The target is uroporphyrin-III C-methyltransferase, or a domain of it: MTVRCVKVHDLLHGDAGAGGASVLVDRLWPRGVKKEDLPHDEWLKDVAPSPELRTWFDHDAEKFGEFAKRYRQELDEGNDDVEKLERLAENGDVTLLYAAKDREINHAVVLADWLEKK

The starting binder is a nanobody: EVQLVESGGGLVQPGGSLTLSCAASGFTVEDDDVAWYRQAPGKKRELVAGIDPFGGTEYMDSVKGRFTISRDNAKNSVYLQMNSLRAEDTAVYYCATPDEGSAWFLTVWGQGTLVTVSS

This is the structural model for those sequences.
């Protein structure tokens, strides 16, 4: 299986495409995007970092290492959405859709790595 | 410009009910997450209820079964029906929506409406 990360903004503007199953992995819907304008197969809110972890991280690049460690612990504990995402990845290619501005420092890149190491 | 205006707060006896309203302008409540938060004195602001563009809702544990969040797309408004009110529900209530392009933080807030539950 191949796991890719695609920023929502890039998808909507035609600068990127989604392959395989497309999954929105943010806790909240991207603000200002109409439901019908974002093609996606699933929205799995509970694969996203907990609100507490996200608030602690607060986009601080110096905290990204510890953020990634704690987020992997949350993923290891699992939930219904994490299990569904794992099944999608076992059955084919997956595109993780995310809204964060930083393409390198965000939870989707951690999630993709976690999925590939399973 | 995105704006949120809360109304409907007031003084109510324990066991009573209130309906809070959040009138939105500059965005469409149909297409975005909107949530109610509350902040009691000396406490952190906490999520009370949220509604997503697909009608999915979530509630904090202590208000489940007592509070209902809803949306009226024609009026571009979100409501919080609060029943069986308790003294611990006393707080300033805010509605909030994510900032443009954000899917994490509810950073656009109204001025809040005070709910006091007291005999």

The site centres on a target loop running from D26 to K34, which mixes hydrophobic residues (L28, W29) with positive ones (R27, R31, K34). Target K35, W43, K45, R54 and H107 extend the surface.

Residues are numbered sequentially along each chain, without an antibody numbering scheme. Every structure here is computed, and every gain, loss or tie is an estimate rather than a measurement.

## Variant 1: L106Y

Binder L106, in CDR3, rests against target L28. How is L106Y expected to compare with the starting design?

Result: Binding is likely improved, and this becomes the running best. Tyrosine keeps the same partner, so its broad ring may simply cover L28 better.

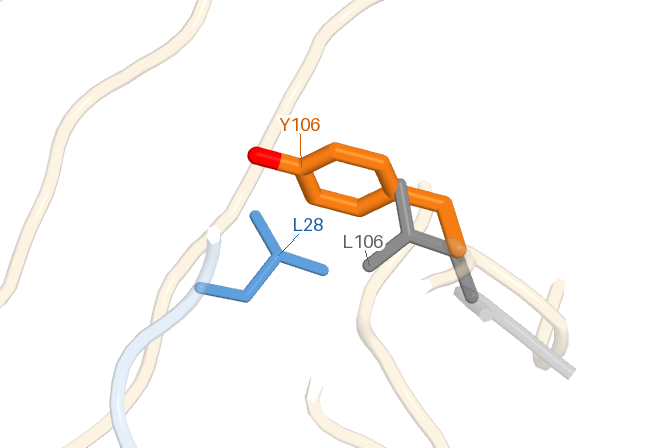
L106Y beside target L28, with the old side chain gray, the new one orange and the target blue. The close-ups each come from a single predicted structure, whose polar contacts are dashed; the discussion ignores those that don't recur across predictions.

## Variant 2: D32E

In CDR1, binder D32 lies against target R31, forms a salt bridge with it and hydrogen-bonds to the target's G32 backbone. Would D32E be predicted to bind less well?

Result: No, about as well. Glutamate preserves all three interactions, and its extra length appears to add nothing. D32 stays.

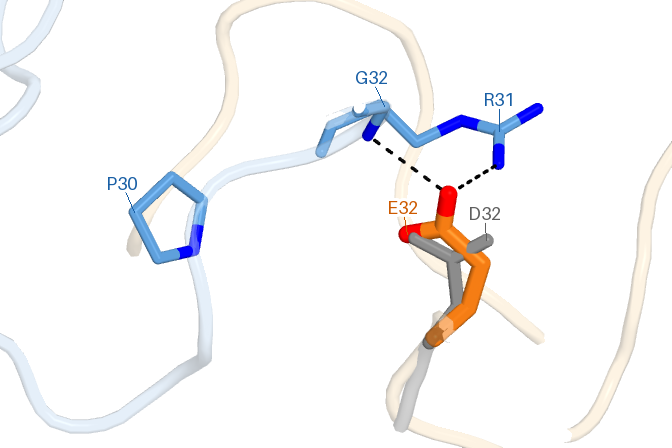
D32E with target P30, R31 and G32.

## Variant 3: F27L

Binder F27, also in CDR1, leans on target R31. Does F27L make the modelled association less stable?

Result: No, stability is about the same. Leucine finds no lasting contact, while binder E30 gains a salt bridge to target K35, which may compensate. F27 stays.

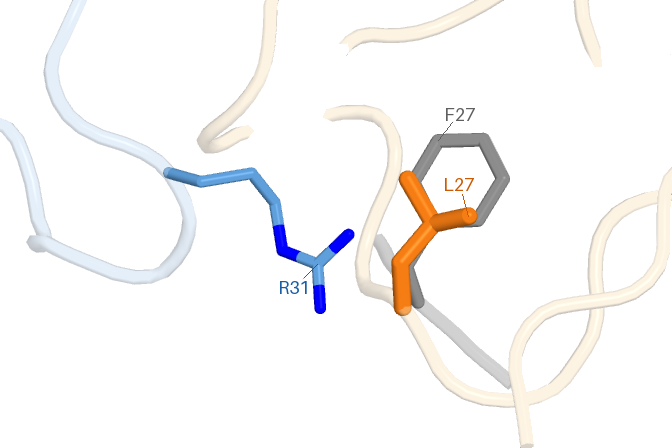
F27L near target R31.

## Variant 4: F54D

In CDR2, binder F54 nestles against target W29, K35 and W43. Is binding predicted to be better with F54D?

Result: No, far worse. The binder cannot be placed reliably, so there are no new contacts to interpret. One plausible cost is stripping water from a charged group beside two tryptophans.

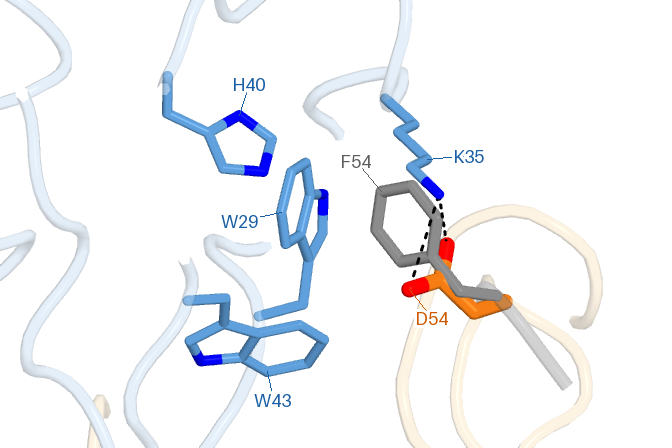
F54D with target W29, K35, H40 and W43.

## Variant 5: D31N

Binder D31, in CDR1, touches target K34. What is the expected effect of D31N?

Result: Binding is likely comparable to the running best. Neutral asparagine touches K34 too, suggesting that the charge matters little here. D31 stays.

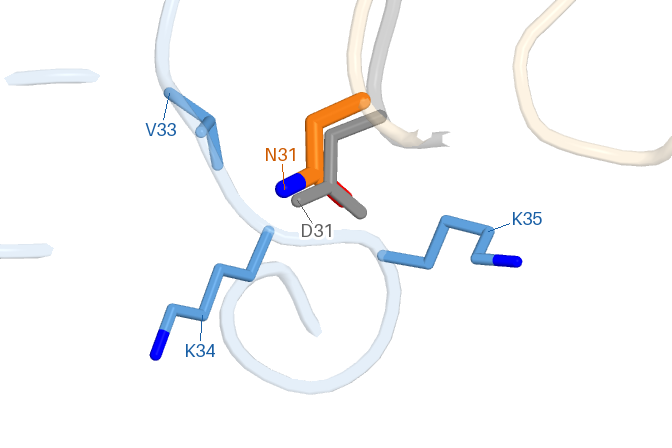
D31N with target V33, K34 and K35.

## Variant 6: A103P

Binder A103, in CDR3, contacts target D26 and shares a backbone hydrogen bond with target L28. Would A103P be expected to bind less well?

Result: No, it is predicted to bind better, and joins L106Y in the running best. Proline keeps both contacts and adds a backbone hydrogen bond with target R27. Its ring restricts the backbone, probably holding CDR3 in a shape that fits the target loop.

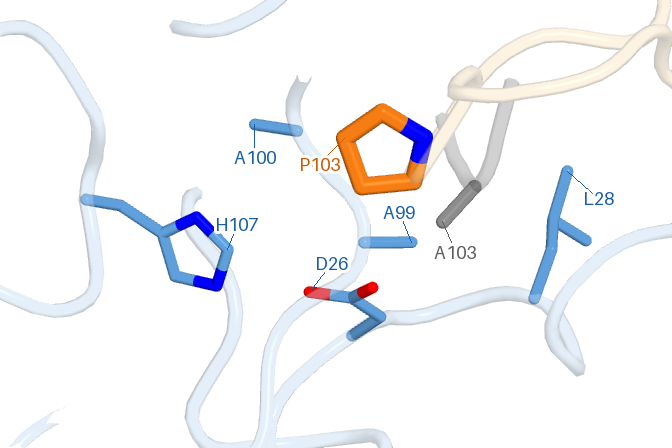
A103P with target D26, L28, A99, A100 and H107.

## Variant 7: W104Y

Binder W104, in CDR3, sits among target P49, R54, F57, F67 and H107. Does W104Y make the computed association less stable?

Result: No, stability is about the same. Tyrosine loses target F57 and F67 but reaches R27 and hydrogen-bonds to H107, apparently an even trade. W104 stays.

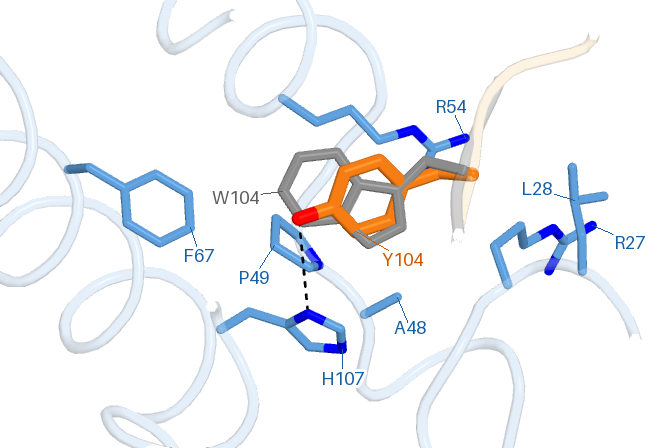
W104Y with target residues including R27, P49, R54, F67 and H107.

## Variant 8: G26E

Binder G26, in CDR1, only grazes target R31. Does G26E improve predicted binding?

Result: No, it is about the same. Glutamate makes no persistent target contact, so its charge seems to go unused. G26 stays.

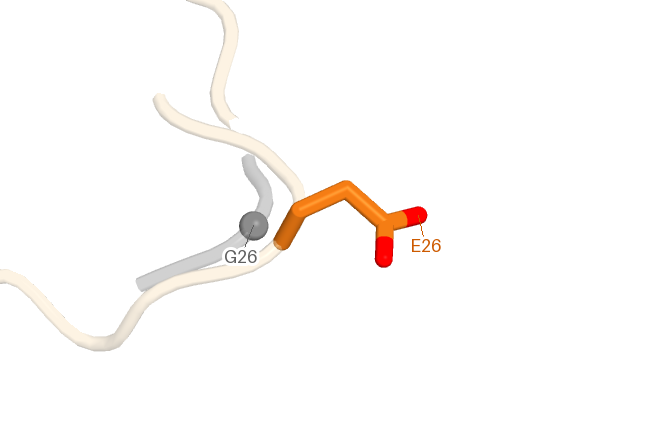
G26E, with no target residue near enough to draw.

## Variant 9: D32W

Binder D32 pairs with target R31 and bonds to the G32 backbone. How is the bulky D32W expected to fare?

Result: Binding is likely comparable. Tryptophan gives up both polar bonds but lies against target R31 and G32, while binder D99 picks up a salt bridge to R31. These changes may cancel out, and D32 stays.

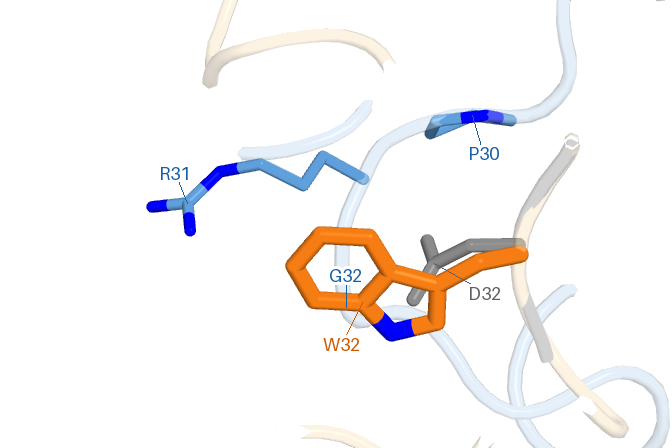
D32W with target P30, R31 and G32.

## Variant 10: P98Q

Binder P98, in CDR3, presses against target L28. Would P98Q be predicted to bind less well?

Result: Yes, less well. Glutamine keeps that contact, touches target R31 and adds hydrogen bonds with W29 and R31. However, binder D32 loses its bond to target G32, and binder F105 leaves target T55. Proline may support a loop shape worth more than the added bonds.

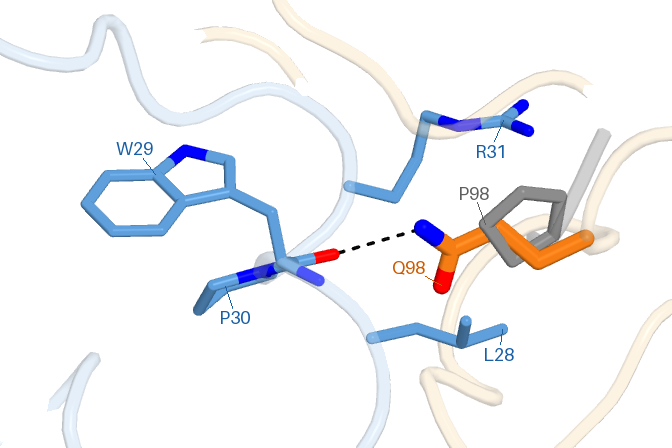
P98Q with target L28, W29, P30 and R31.

## Variant 11: G101K

Binder G101, in CDR3, brushes target A99, A100 and K101. Does G101K make the modelled association less stable?

Result: Yes, it becomes less stable. The new lysine finds no steady partner, and binder P103 loses its contact with target D26 and its bond to R27. Binder D31 also ends up near the like-charged target E36. A long side chain may not fit here without shifting the binder.

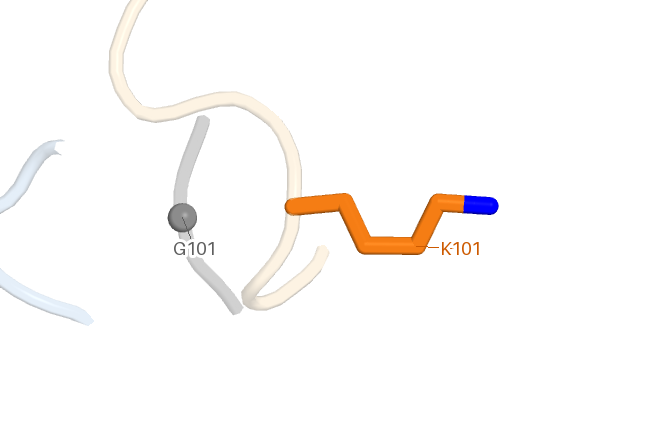
G101K, with the old binder overlaid on the new pose and no target residue near enough to draw.

## Variant 12: G101L

G101L puts an uncharged side chain on the same glycine, next to target A99, A100 and K101. Is predicted binding better?

Result: No, far worse. Leucine touches target K101, but binder P103 loses its backbone bonds to both target R27 and L28. Lysine and leucine each disturb this pairing, which suggests a need for glycine's small size or backbone freedom.

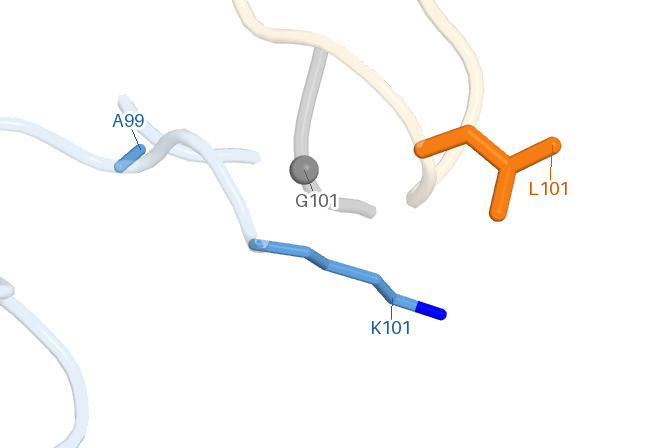
G101L with target A99 and K101.

## Variant 13: F54D with P103 present

Binder F54 still contacts target W29, K35 and W43. What is expected of F54D now that the running best carries A103P?

Result: Binding is likely impaired. Aspartate forms a salt bridge with target K35 but leaves both tryptophans, and binder P53 loses its packing and backbone bond to K35. The new charge pair apparently cannot cover the cost.

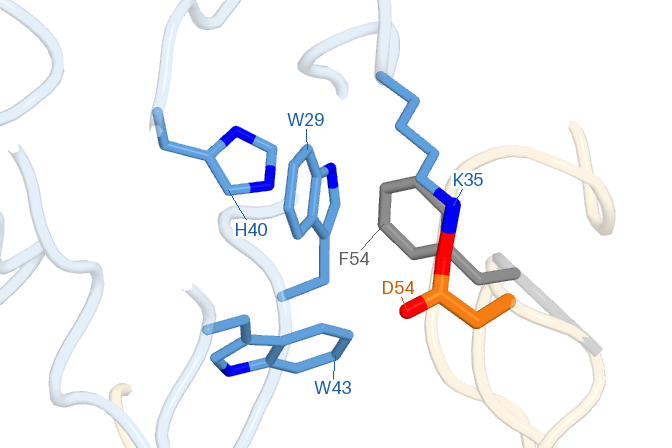
F54D beside target W29, K35, H40 and W43.

## Variant 14: D32S

Binder D32 still holds its salt bridge to target R31 and its bond to G32. Would the smaller, neutral D32S be expected to bind less well?

Result: No, it is predicted to bind better, and enters the running best. Serine drops the salt bridge but keeps the R31 packing and G32 bond. Neighbouring binder D31 gains a backbone hydrogen bond with target G32 and contacts with G32 and V33, although binder P53 loses its packing against target K35. A small residue probably lets CDR1 settle closer than aspartate, glutamate or tryptophan allows.

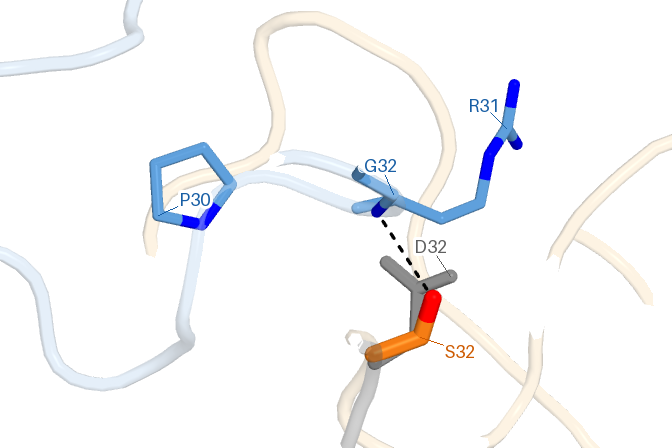
D32S with target P30, R31 and G32.

## Variant 15: W104E

Binder W104 is surrounded by target P49, R54, F57, F67 and H107. Does W104E make the computed association less stable?

Result: Yes, far less stable. Glutamate keeps only R54, forming a salt bridge with it, and target R27 loses its bonds to binder E58 and P103. Some packing appears elsewhere, but given the tie with tyrosine, this pocket seems to need a large ring.

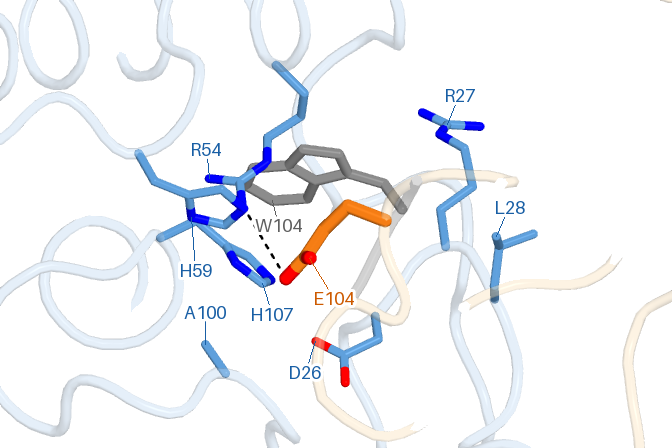
W104E with target residues including R27, R54 and H107.

## Variant 16: D99E

Binder D99, in CDR3, makes only glancing contact with target R31. Does D99E give better predicted binding?

Result: No, about the same. Glutamate reaches target K101 to form a salt bridge, perhaps offset by the cost of desolvating and ordering both side chains. D99 stays.

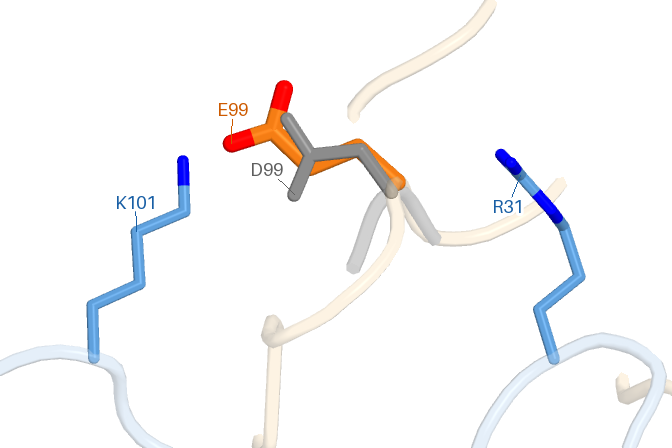
D99E with target R31 and K101.

## Variant 17: F54N

Binder F54 lays its ring against target W29, K35 and W43. How is F54N expected to compare with the running best?

Result: Binding is likely comparable, and F54 stays. Asparagine exchanges the packing for a hydrogen bond to target K35. Since it is nearly the same size as aspartate, the F54D penalty probably owes more to charge than to the missing ring.

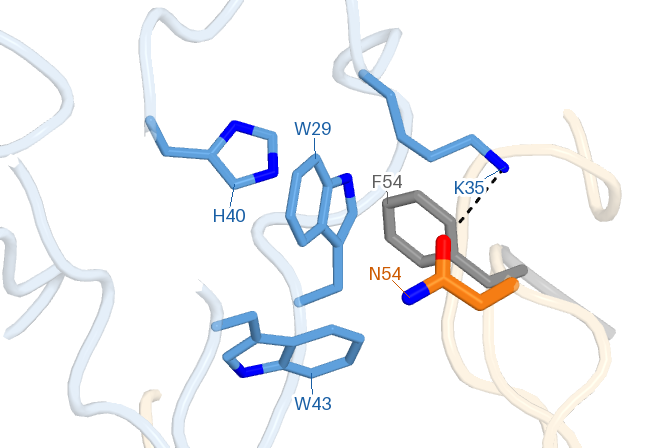
F54N with target W29, K35, H40 and W43.

## What this target wants

The best design overall is variant 14, which carries L106Y, A103P and D32S. It is predicted to bind far better than the start, with a confidently modelled interface.

Its sequence is: EVQLVESGGGLVQPGGSLTLSCAASGFTVEDSDVAWYRQAPGKKRELVAGIDPFGGTEYMDSVKGRFTISRDNAKNSVYLQMNSLRAEDTAVYYCATPDEGSPWFYTVWGQGTLVTVSS

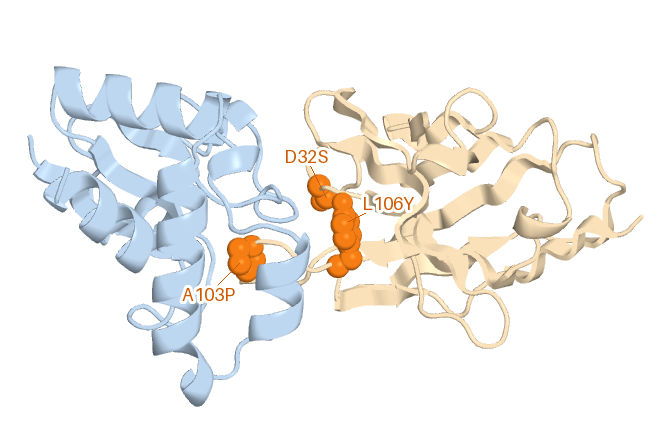
The final complex, with the target pale blue, the binder pale orange and side chains that differ from the start as orange spheres.

The predictions favor a binder that fits closely along the backbone of the target's D26–K34 loop. In CDR3, that means prolines at 98 and 103 and glycine at 101. They also favor an aromatic residue at binder 104, in the pocket by target P49, R54 and H107, and tyrosine over leucine at binder 106, against target L28.

In CDR1, they favor a small hydrogen-bonding serine at 32, while the mutations tried at 26, 27 and 31 make little difference. In CDR2, position 54 accepts phenylalanine or neutral asparagine. Binder D52 and E58 form salt bridges with target K45 and R27, though no variant mutates them.

The predictions argue against acidic residues at binder 54 and 104, bulk at 101, and extra side-chain bonds that come at the expense of backbone pairing. Although the site is rich in positive charge, they reward close fit more than added salt bridges.